# Side-chain replacements in a nanobody designed against a DUF2969 protein

The target was a DUF2969 domain-containing protein from Carnobacteriaceae.

Target sequence: MGKRNKQIEVEINETKKNTADYTELELVVRKKVIGKIMQKADGPISVEFKTGKKRTARSIDEGIQLIIEDYNLHDE

Starting nanobody, numbered sequentially rather than by an antibody scheme: EVQLVESGGGLVQPGRSLTLSCAASGFTIINTAMGWYRQAPGKQRELVAAINDKAFYYADSVKGRFTISRDNAKNSIYLQMNSLRPEDTALYYCAAVDSDLDTTYWGQGTQVTVSS

Here is the predicted structure of the unmutated complex.
Amino acid sequence: MGKRNKQIEVEINETKKNTADYTELELVVRKKVIGKIMQKADGPISVEFKTGKKRTARSIDEGIQLIIEDYNLHDE
Amino acid sequence: EVQLVESGGGLVQPGRSLTLSCAASGFTIINTAMGWYRQAPGKQRELVAAINDKAFYYADSVKGRFTISRDNAKNSIYLQMNSLRPEDTALYYCAAVDSDLDTTYWGQGTQVTVSS
Repeated sequence: MGKRNKQIEVEINETKKNTADYTELELVVRKKVIGKIMQKADGPISVEFKTGKKRTARSIDEGIQLIIEDYNLHDE
Repeated sequence: EVQLVESGGGLVQPGRSLTLSCAASGFTIINTAMGWYRQAPGKQRELVAAINDKAFYYADSVKGRFTISRDNAKNSIYLQMNSLRPEDTALYYCAAVDSDLDTTYWGQGTQVTVSS
């Protein structure tokens, strides 16, 4: 299952704040949150990095890749 | 100039396997989050798998069937697709995110068609 790399699988979890009109996802590596993705209803997608920095993303999938890129830069 | 070139697509029967390749030039993949996306007709492009130096990710729809890997010496990433289903039929794109330039680089895509 991808074992020839030393990388660790990112897990994506919905937080307890999720509602019908609010999506909040946490990206987790080794049980540590490395970033969050948030969207109210059909509004803008917000990405929060581990450092607390925020930006928008064009899609949830772009947000996932952005958080993974940020994790690589911040040595976890 | 950044270029991403996908290859390995084709027409296969359900249950068979394919390996996609993406060769990168103009940058080194070592310091970049790389991903495989797919887009079926009438659907939005979706992230299938992503990988960087420290972590990887799979969409739920492909977990256990697809494996992303990279080869730094060849500056390439791969997607091993096992147990292919008709639902996996799509144009598969390689992508690299450059957060400093707020841009995503895309390949032209390679077509995967799973049909009996």

All structures and effects on binding reported here were computed by a prediction model, not measured in a laboratory.

## CDR2 and the target's N-terminal segment

In the predictions, D53E in CDR2 was a non-event for binding. The aspartate had only grazed target Q7 and N72, and the longer glutamate grazed Q7 alone. Extending the acidic side chain apparently brought no useful partner within reach, and the starting design remained the running best.

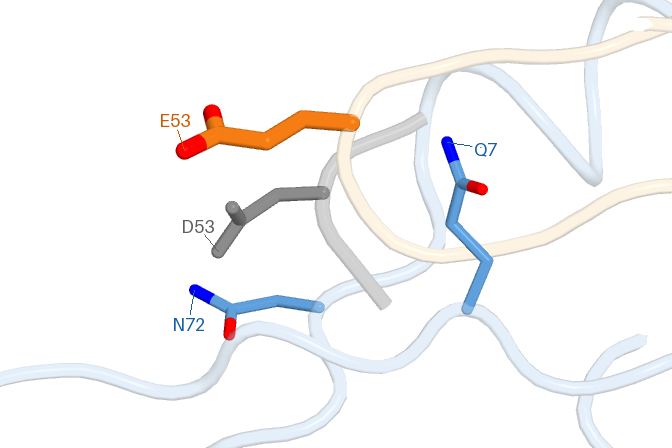
D53E near target Q7 and N72, with the old side chain in gray, the new one in orange and target residues in blue. The close-ups each come from a single predicted structure, whose polar contacts are dashed; the description keeps to bonds found in a majority of the models.

A55L, also in CDR2, seemed to enhance predicted affinity. Alanine had rested only against target Y71, whereas leucine also reached target I8, V10, V29 and I68. These residues form a hydrophobic patch where loop, strand and helix meet, and the branched side chain probably filled space that a methyl group had left empty. This mutant became the running best.

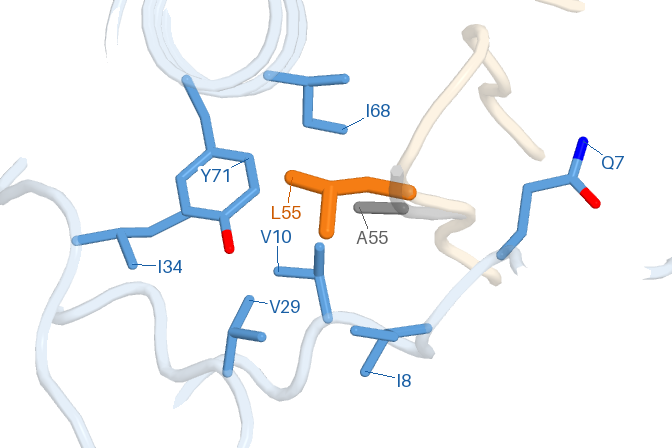
A55L among target I8, V10, V29, I34, I68 and Y71.

For Y57H in CDR2, the prediction was essentially no change in binding. Tyrosine had lain against target I12 and I64. Histidine kept I12, gave up I64 and hydrogen-bonded to the backbone of target V10, while binder A33 lost its backbone hydrogen bond to target Q65. The gain may have offset the losses, and the replacement was not kept.

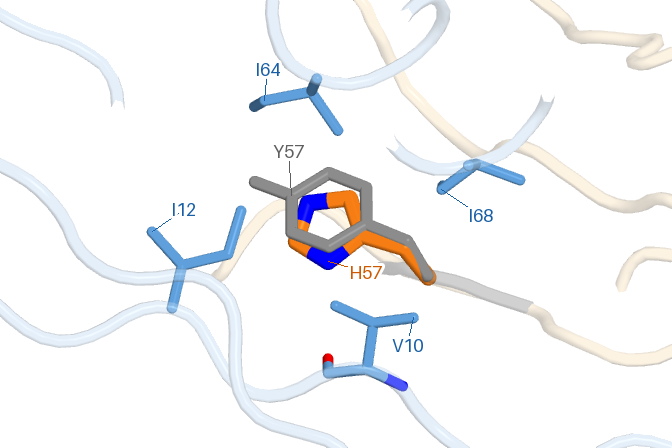
Y57H beside target V10, I12, I64 and I68.

## The CDRs and the target's helical face

T32H in CDR1 appeared beneficial to modelled binding. Threonine had made no lasting contact, but histidine formed a hydrogen bond to E69 on the target's helical face. The backbone of binder A95 also gained a hydrogen bond to target Q65. The imidazole plausibly placed a donor near a carboxylate that threonine was too short to reach. T32H joined A55L in the running best.

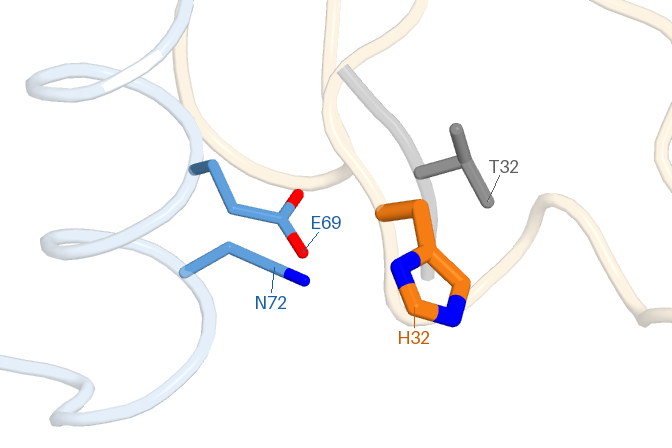
T32H with target E69 and N72.

By the model's account, N52I/L55Y in CDR2 was a large loss for binding. Binder N52 had sat against target I68 and N72, hydrogen-bonding to the I68 backbone and, through its own backbone, to target Q7. Binder L55 had occupied the hydrophobic patch. The mutant could not be placed reliably on the target, so its contacts were unknown. Isoleucine cannot form a side-chain hydrogen bond, and tyrosine may have been too bulky for the patch, but neither effect was isolated. The pair was discarded.

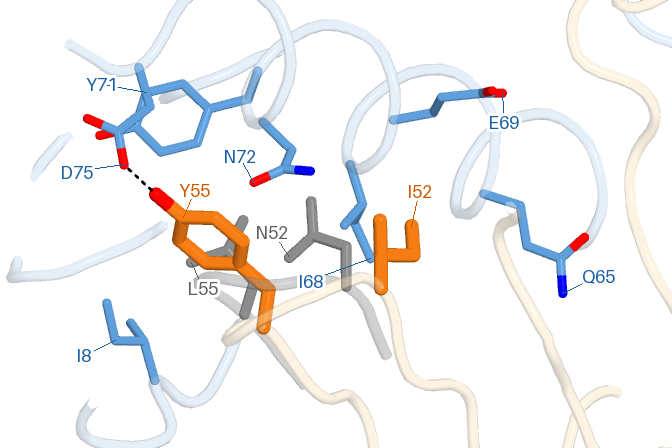
N52I/L55Y with target I8, Q65, I68, E69, Y71 and N72.

L55A/D102G seemed to diminish predicted affinity. Restoring alanine in CDR2 left only target Y71 in contact, releasing target V10, V29 and I68. In CDR3, glycine kept a backbone hydrogen bond to target R58 but lost the aspartate's salt bridges to target R55 and R58, although the backbone of binder S99 gained a hydrogen bond to target R55. The earlier A55L result suggested that lost packing contributed, while the cost of the salt bridges remained unresolved. The running best kept L55 and D102.

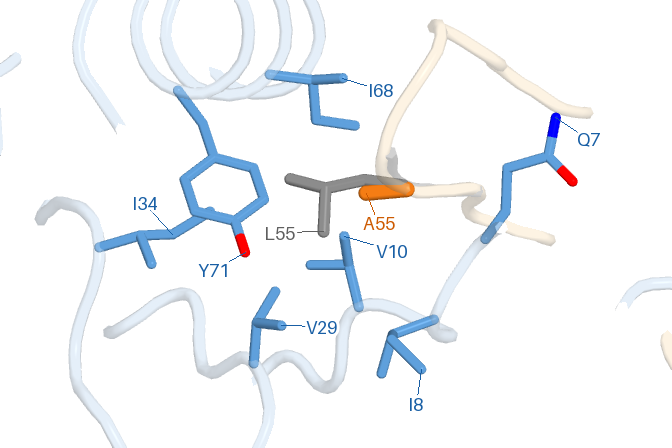
L55A among target I8, V10, V29, I34, I68 and Y71.

## CDR2 and CDR1 across the target's loop and helical residues

The predicted call on Y57F was that it did little to binding. Phenylalanine covered target I12 and I64 just as tyrosine had, which suggested that the hydroxyl added little against these aliphatic side chains. Tyrosine was retained.

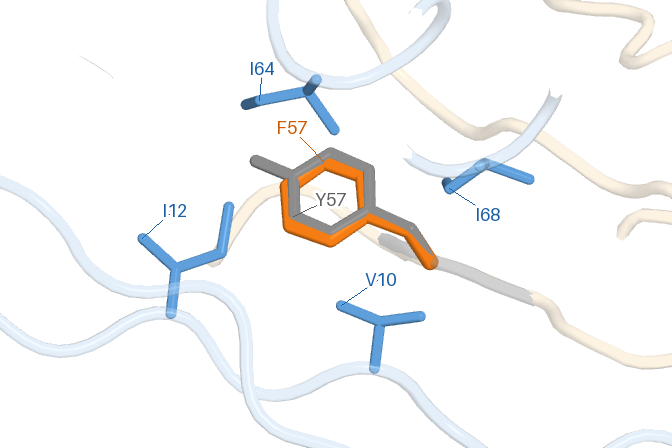
Y57F beside target V10, I12, I64 and I68.

K54L in CDR2 appeared inconsequential for computed binding. Both residues paired backbone to backbone with target I8 and leaned on target Y71, and leucine also touched target N72 and L73. The position may have contributed mainly through its main chain, which either residue could supply. The running best was unchanged.

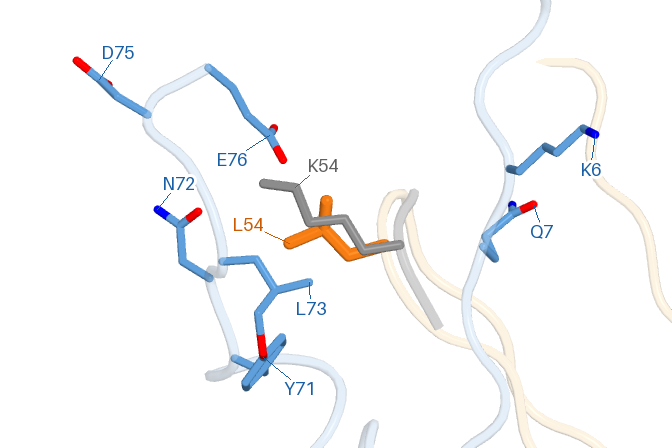
K54L with target Q7, Y71, N72, L73 and D75.

As modelled, H32Y/D53N was a loss for binding. In CDR1, tyrosine merely brushed target E69, to which histidine had been hydrogen-bonded, and the backbone bond from binder A95 to target Q65 disappeared. In CDR2, asparagine stayed as marginal to target Q7 and N72 as aspartate had been. The contacts pointed to H32Y as the likelier cause, though it was not tested alone. Neither replacement was carried forward.

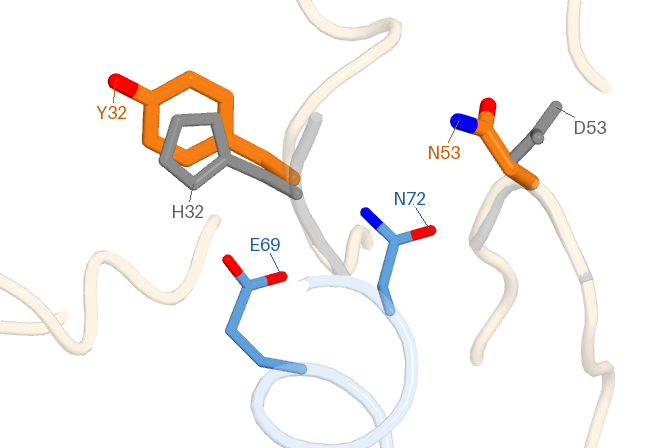
H32Y/D53N with target E69 and N72.

Y57H, now made in a design carrying H32, seemed to lower predicted affinity. Histidine kept tyrosine's contacts with target I12 and I64, but lacked the hydrogen bond to the target V10 backbone seen in the earlier, neutral Y57H mutant. A smaller, more polar ring may suit these isoleucines poorly unless such a bond compensates. The running best kept Y57.

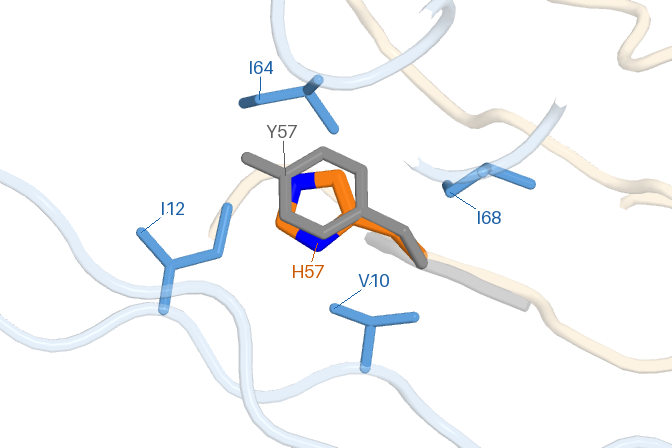
Y57H with target V10, I12, I64 and I68.

For A33S/N52S, the prediction was stronger binding. In CDR1, S33 preserved alanine's backbone hydrogen bonds to target Q65 and E69 and its packing against target I68 and E69. It also lay against target Q65 and hydrogen-bonded to that residue's side chain and backbone. In CDR2, S52 stayed against target N72 but gave up asparagine's contacts with target I68 and Q7.

Nearby, the binder D53 backbone bonded to target N72, binder K54 bonded to the backbone of that same residue, and framework Y37 met target D61, while binder A95 lost its bond to target Q65. The small hydroxyl side chains may have allowed a closer polar fit to the helical face, although neither could be credited alone. Both entered the running best.

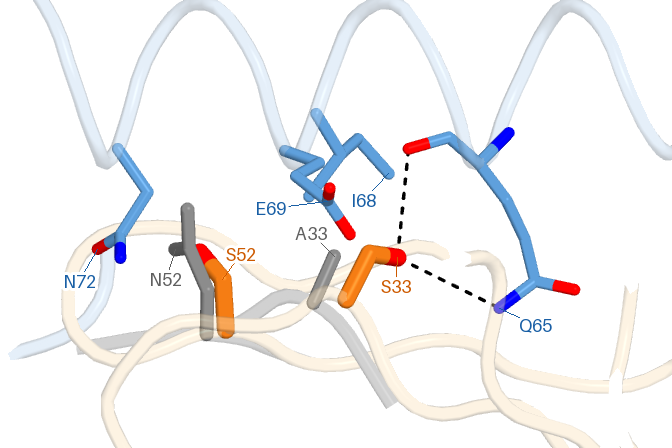
A33S/N52S with target Q65, I68, E69 and N72.

## The interface rim and the surroundings of target Q65

Y58L in CDR2 appeared favorable to predicted binding. Neither tyrosine nor leucine made a persistent contact with the target, and the only change noted elsewhere was the loss of the hydrogen bond from binder K54 to the target N72 backbone. The contacts therefore did not explain the improvement. The mutant became the running best.

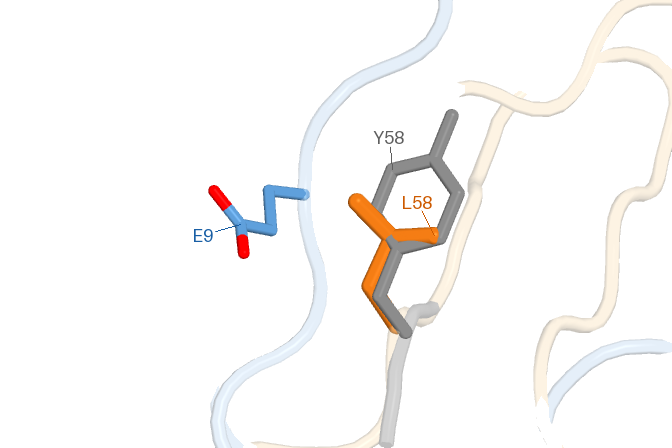
Y58L near target E9.

In the computed comparison, A50Q/F56N in CDR2 was a major loss for binding. Glutamine pressed against target Q65 and I68, which alanine had scarcely reached. Asparagine kept the backbone pairing with target I8 and V10, stayed against target Q7 and bonded to its backbone, but lost phenylalanine's packing against target I8 and E9. In CDR1, H32 lost its hydrogen bond to target E69, and S33 lost its backbone-mediated bonds with target Q65. Crowding at the helix, loss of the aromatic surface or both could have been responsible, and the pair was dropped.

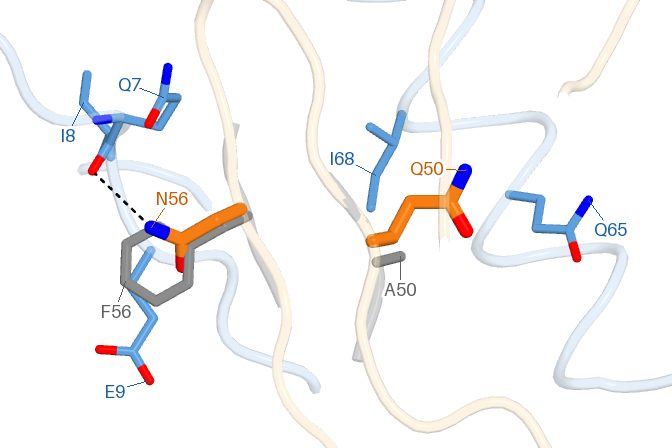
A50Q/F56N with target Q7, I8, E9, Q65 and I68.

D100S in CDR3 seemed to leave modelled affinity intact. Neither residue engaged the target steadily, so removing the charge presumably cost nothing at the interface. The replacement was not adopted.

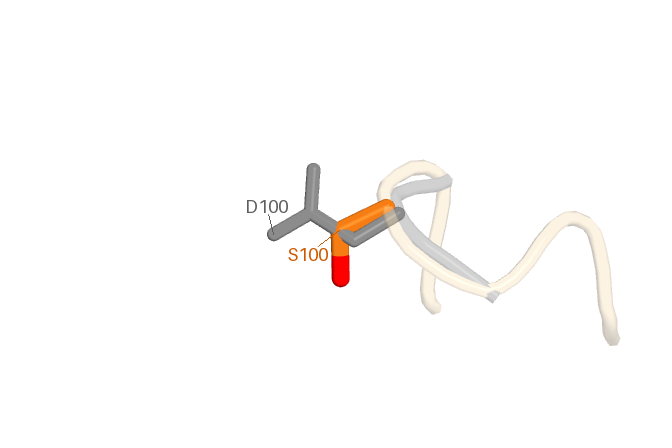
D100S, with no target residue close enough to be drawn.

The predicted call on G35N in CDR1 was reduced binding. Glycine had hardly touched target Q65, whereas asparagine lay against it and formed a hydrogen bond, and binder K54 gained contact with target D75. However, binder H32 lost its bond to target E69, and binder S33 lost its backbone-mediated bonds with target Q65. The new amide may have disturbed the existing network without giving enough in return. Glycine was retained.

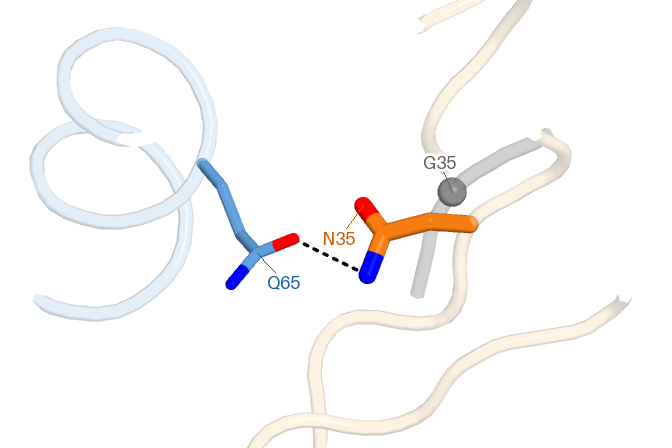
G35N beside target Q65.

G35F/D53P appeared neutral for predicted binding. Phenylalanine packed against target Q65 and I68, while proline rested on target N72 and gave up the aspartate's backbone hydrogen bonds to target Q7 and N72. The same CDR1 bonds were lost as with G35N. This time, however, the binder N31 backbone bonded to target N72, binder S33 gained a bond to target E69, and binder Y57 reached target V10. These gains and the added nonpolar packing may have balanced the losses. The running best stayed as it was.

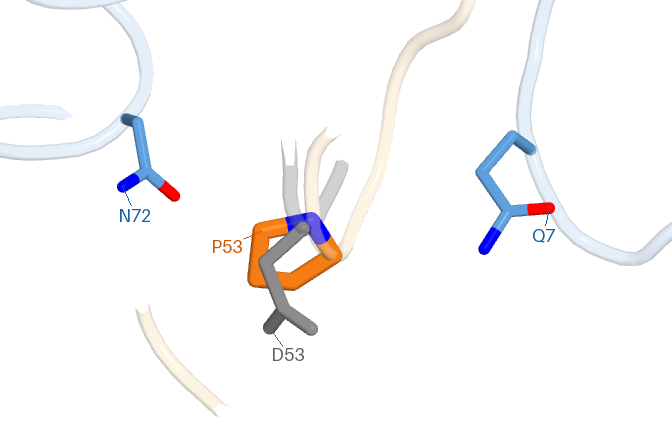
D53P with target Q7 and N72.

According to the model, S33K/F56N was a severe loss for binding. Binder S33 had been hydrogen-bonded to target Q65 and E69, and binder F56 had lain along target Q7, I8 and E9, but no dependable arrangement of the mutant complex emerged. Lysine may have been too long for a site that suited alanine and serine, despite the acidic target E69 nearby. F56N had also been part of an earlier large loss, yet it was never tested alone, so the cause could not be assigned. The mutant was rejected.

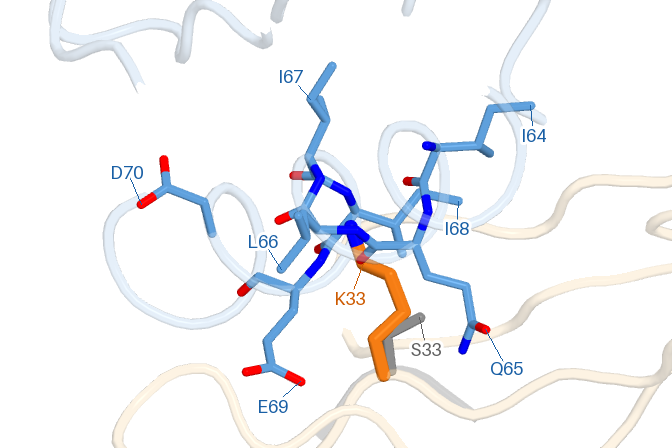
S33K laid onto the earlier design's pose, with target I64, Q65, L66, I68 and E69.

## The complete interface

The best design overall carried T32H/A33S/N52S/A55L/Y58L. Its predicted binding was far better than that of the starting nanobody, and its interface was modelled with confidence.

Final sequence: EVQLVESGGGLVQPGRSLTLSCAASGFTIINHSMGWYRQAPGKQRELVAAISDKLFYLADSVKGRFTISRDNAKNSIYLQMNSLRPEDTALYYCAAVDSDLDTTYWGQGTQVTVSS

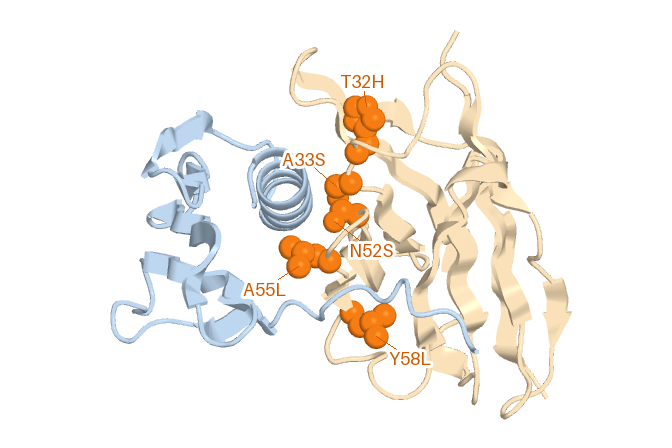
The whole final complex, with the target in pale blue, the binder in pale orange and the side chains that differ from the start as orange spheres.

The predictions favored a binder whose CDR2 paired with the backbone of target I8 and V10 through positions 54 and 56 and presented nonpolar side chains alongside. Leucine at binder position 55 suited the patch formed by target I8, V10, V29, I68 and Y71, and either tyrosine or phenylalanine at position 57 covered target I12 and I64. Binder F56 lay along the target's N-terminal loop, and L58 was preferred for reasons the contacts did not reveal.

On the helical face, the predictions favored histidine at binder position 32 as a hydrogen-bond partner for target E69, together with serines at positions 33 and 52, tested as a pair, near target Q65 and N72. Framework Y37 and L47 and CDR3 V97 also met this face, while binder K63 formed a salt bridge with target E9 and binder D102 with target R55 and R58. The separate contributions of these unchanged residues were not established.

The replacements D53E, K54L and D100S made little predicted difference. The predictions argued against alanine at binder position 55, asparagine at 35 and, less consistently, histidine at 57, and the mutant with tyrosine at 32 also fared worse. The combinations most to be avoided joined a larger side chain at binder position 33, 50 or 55 with the loss of either the aromatic ring at 56 or the polar side chain at 52.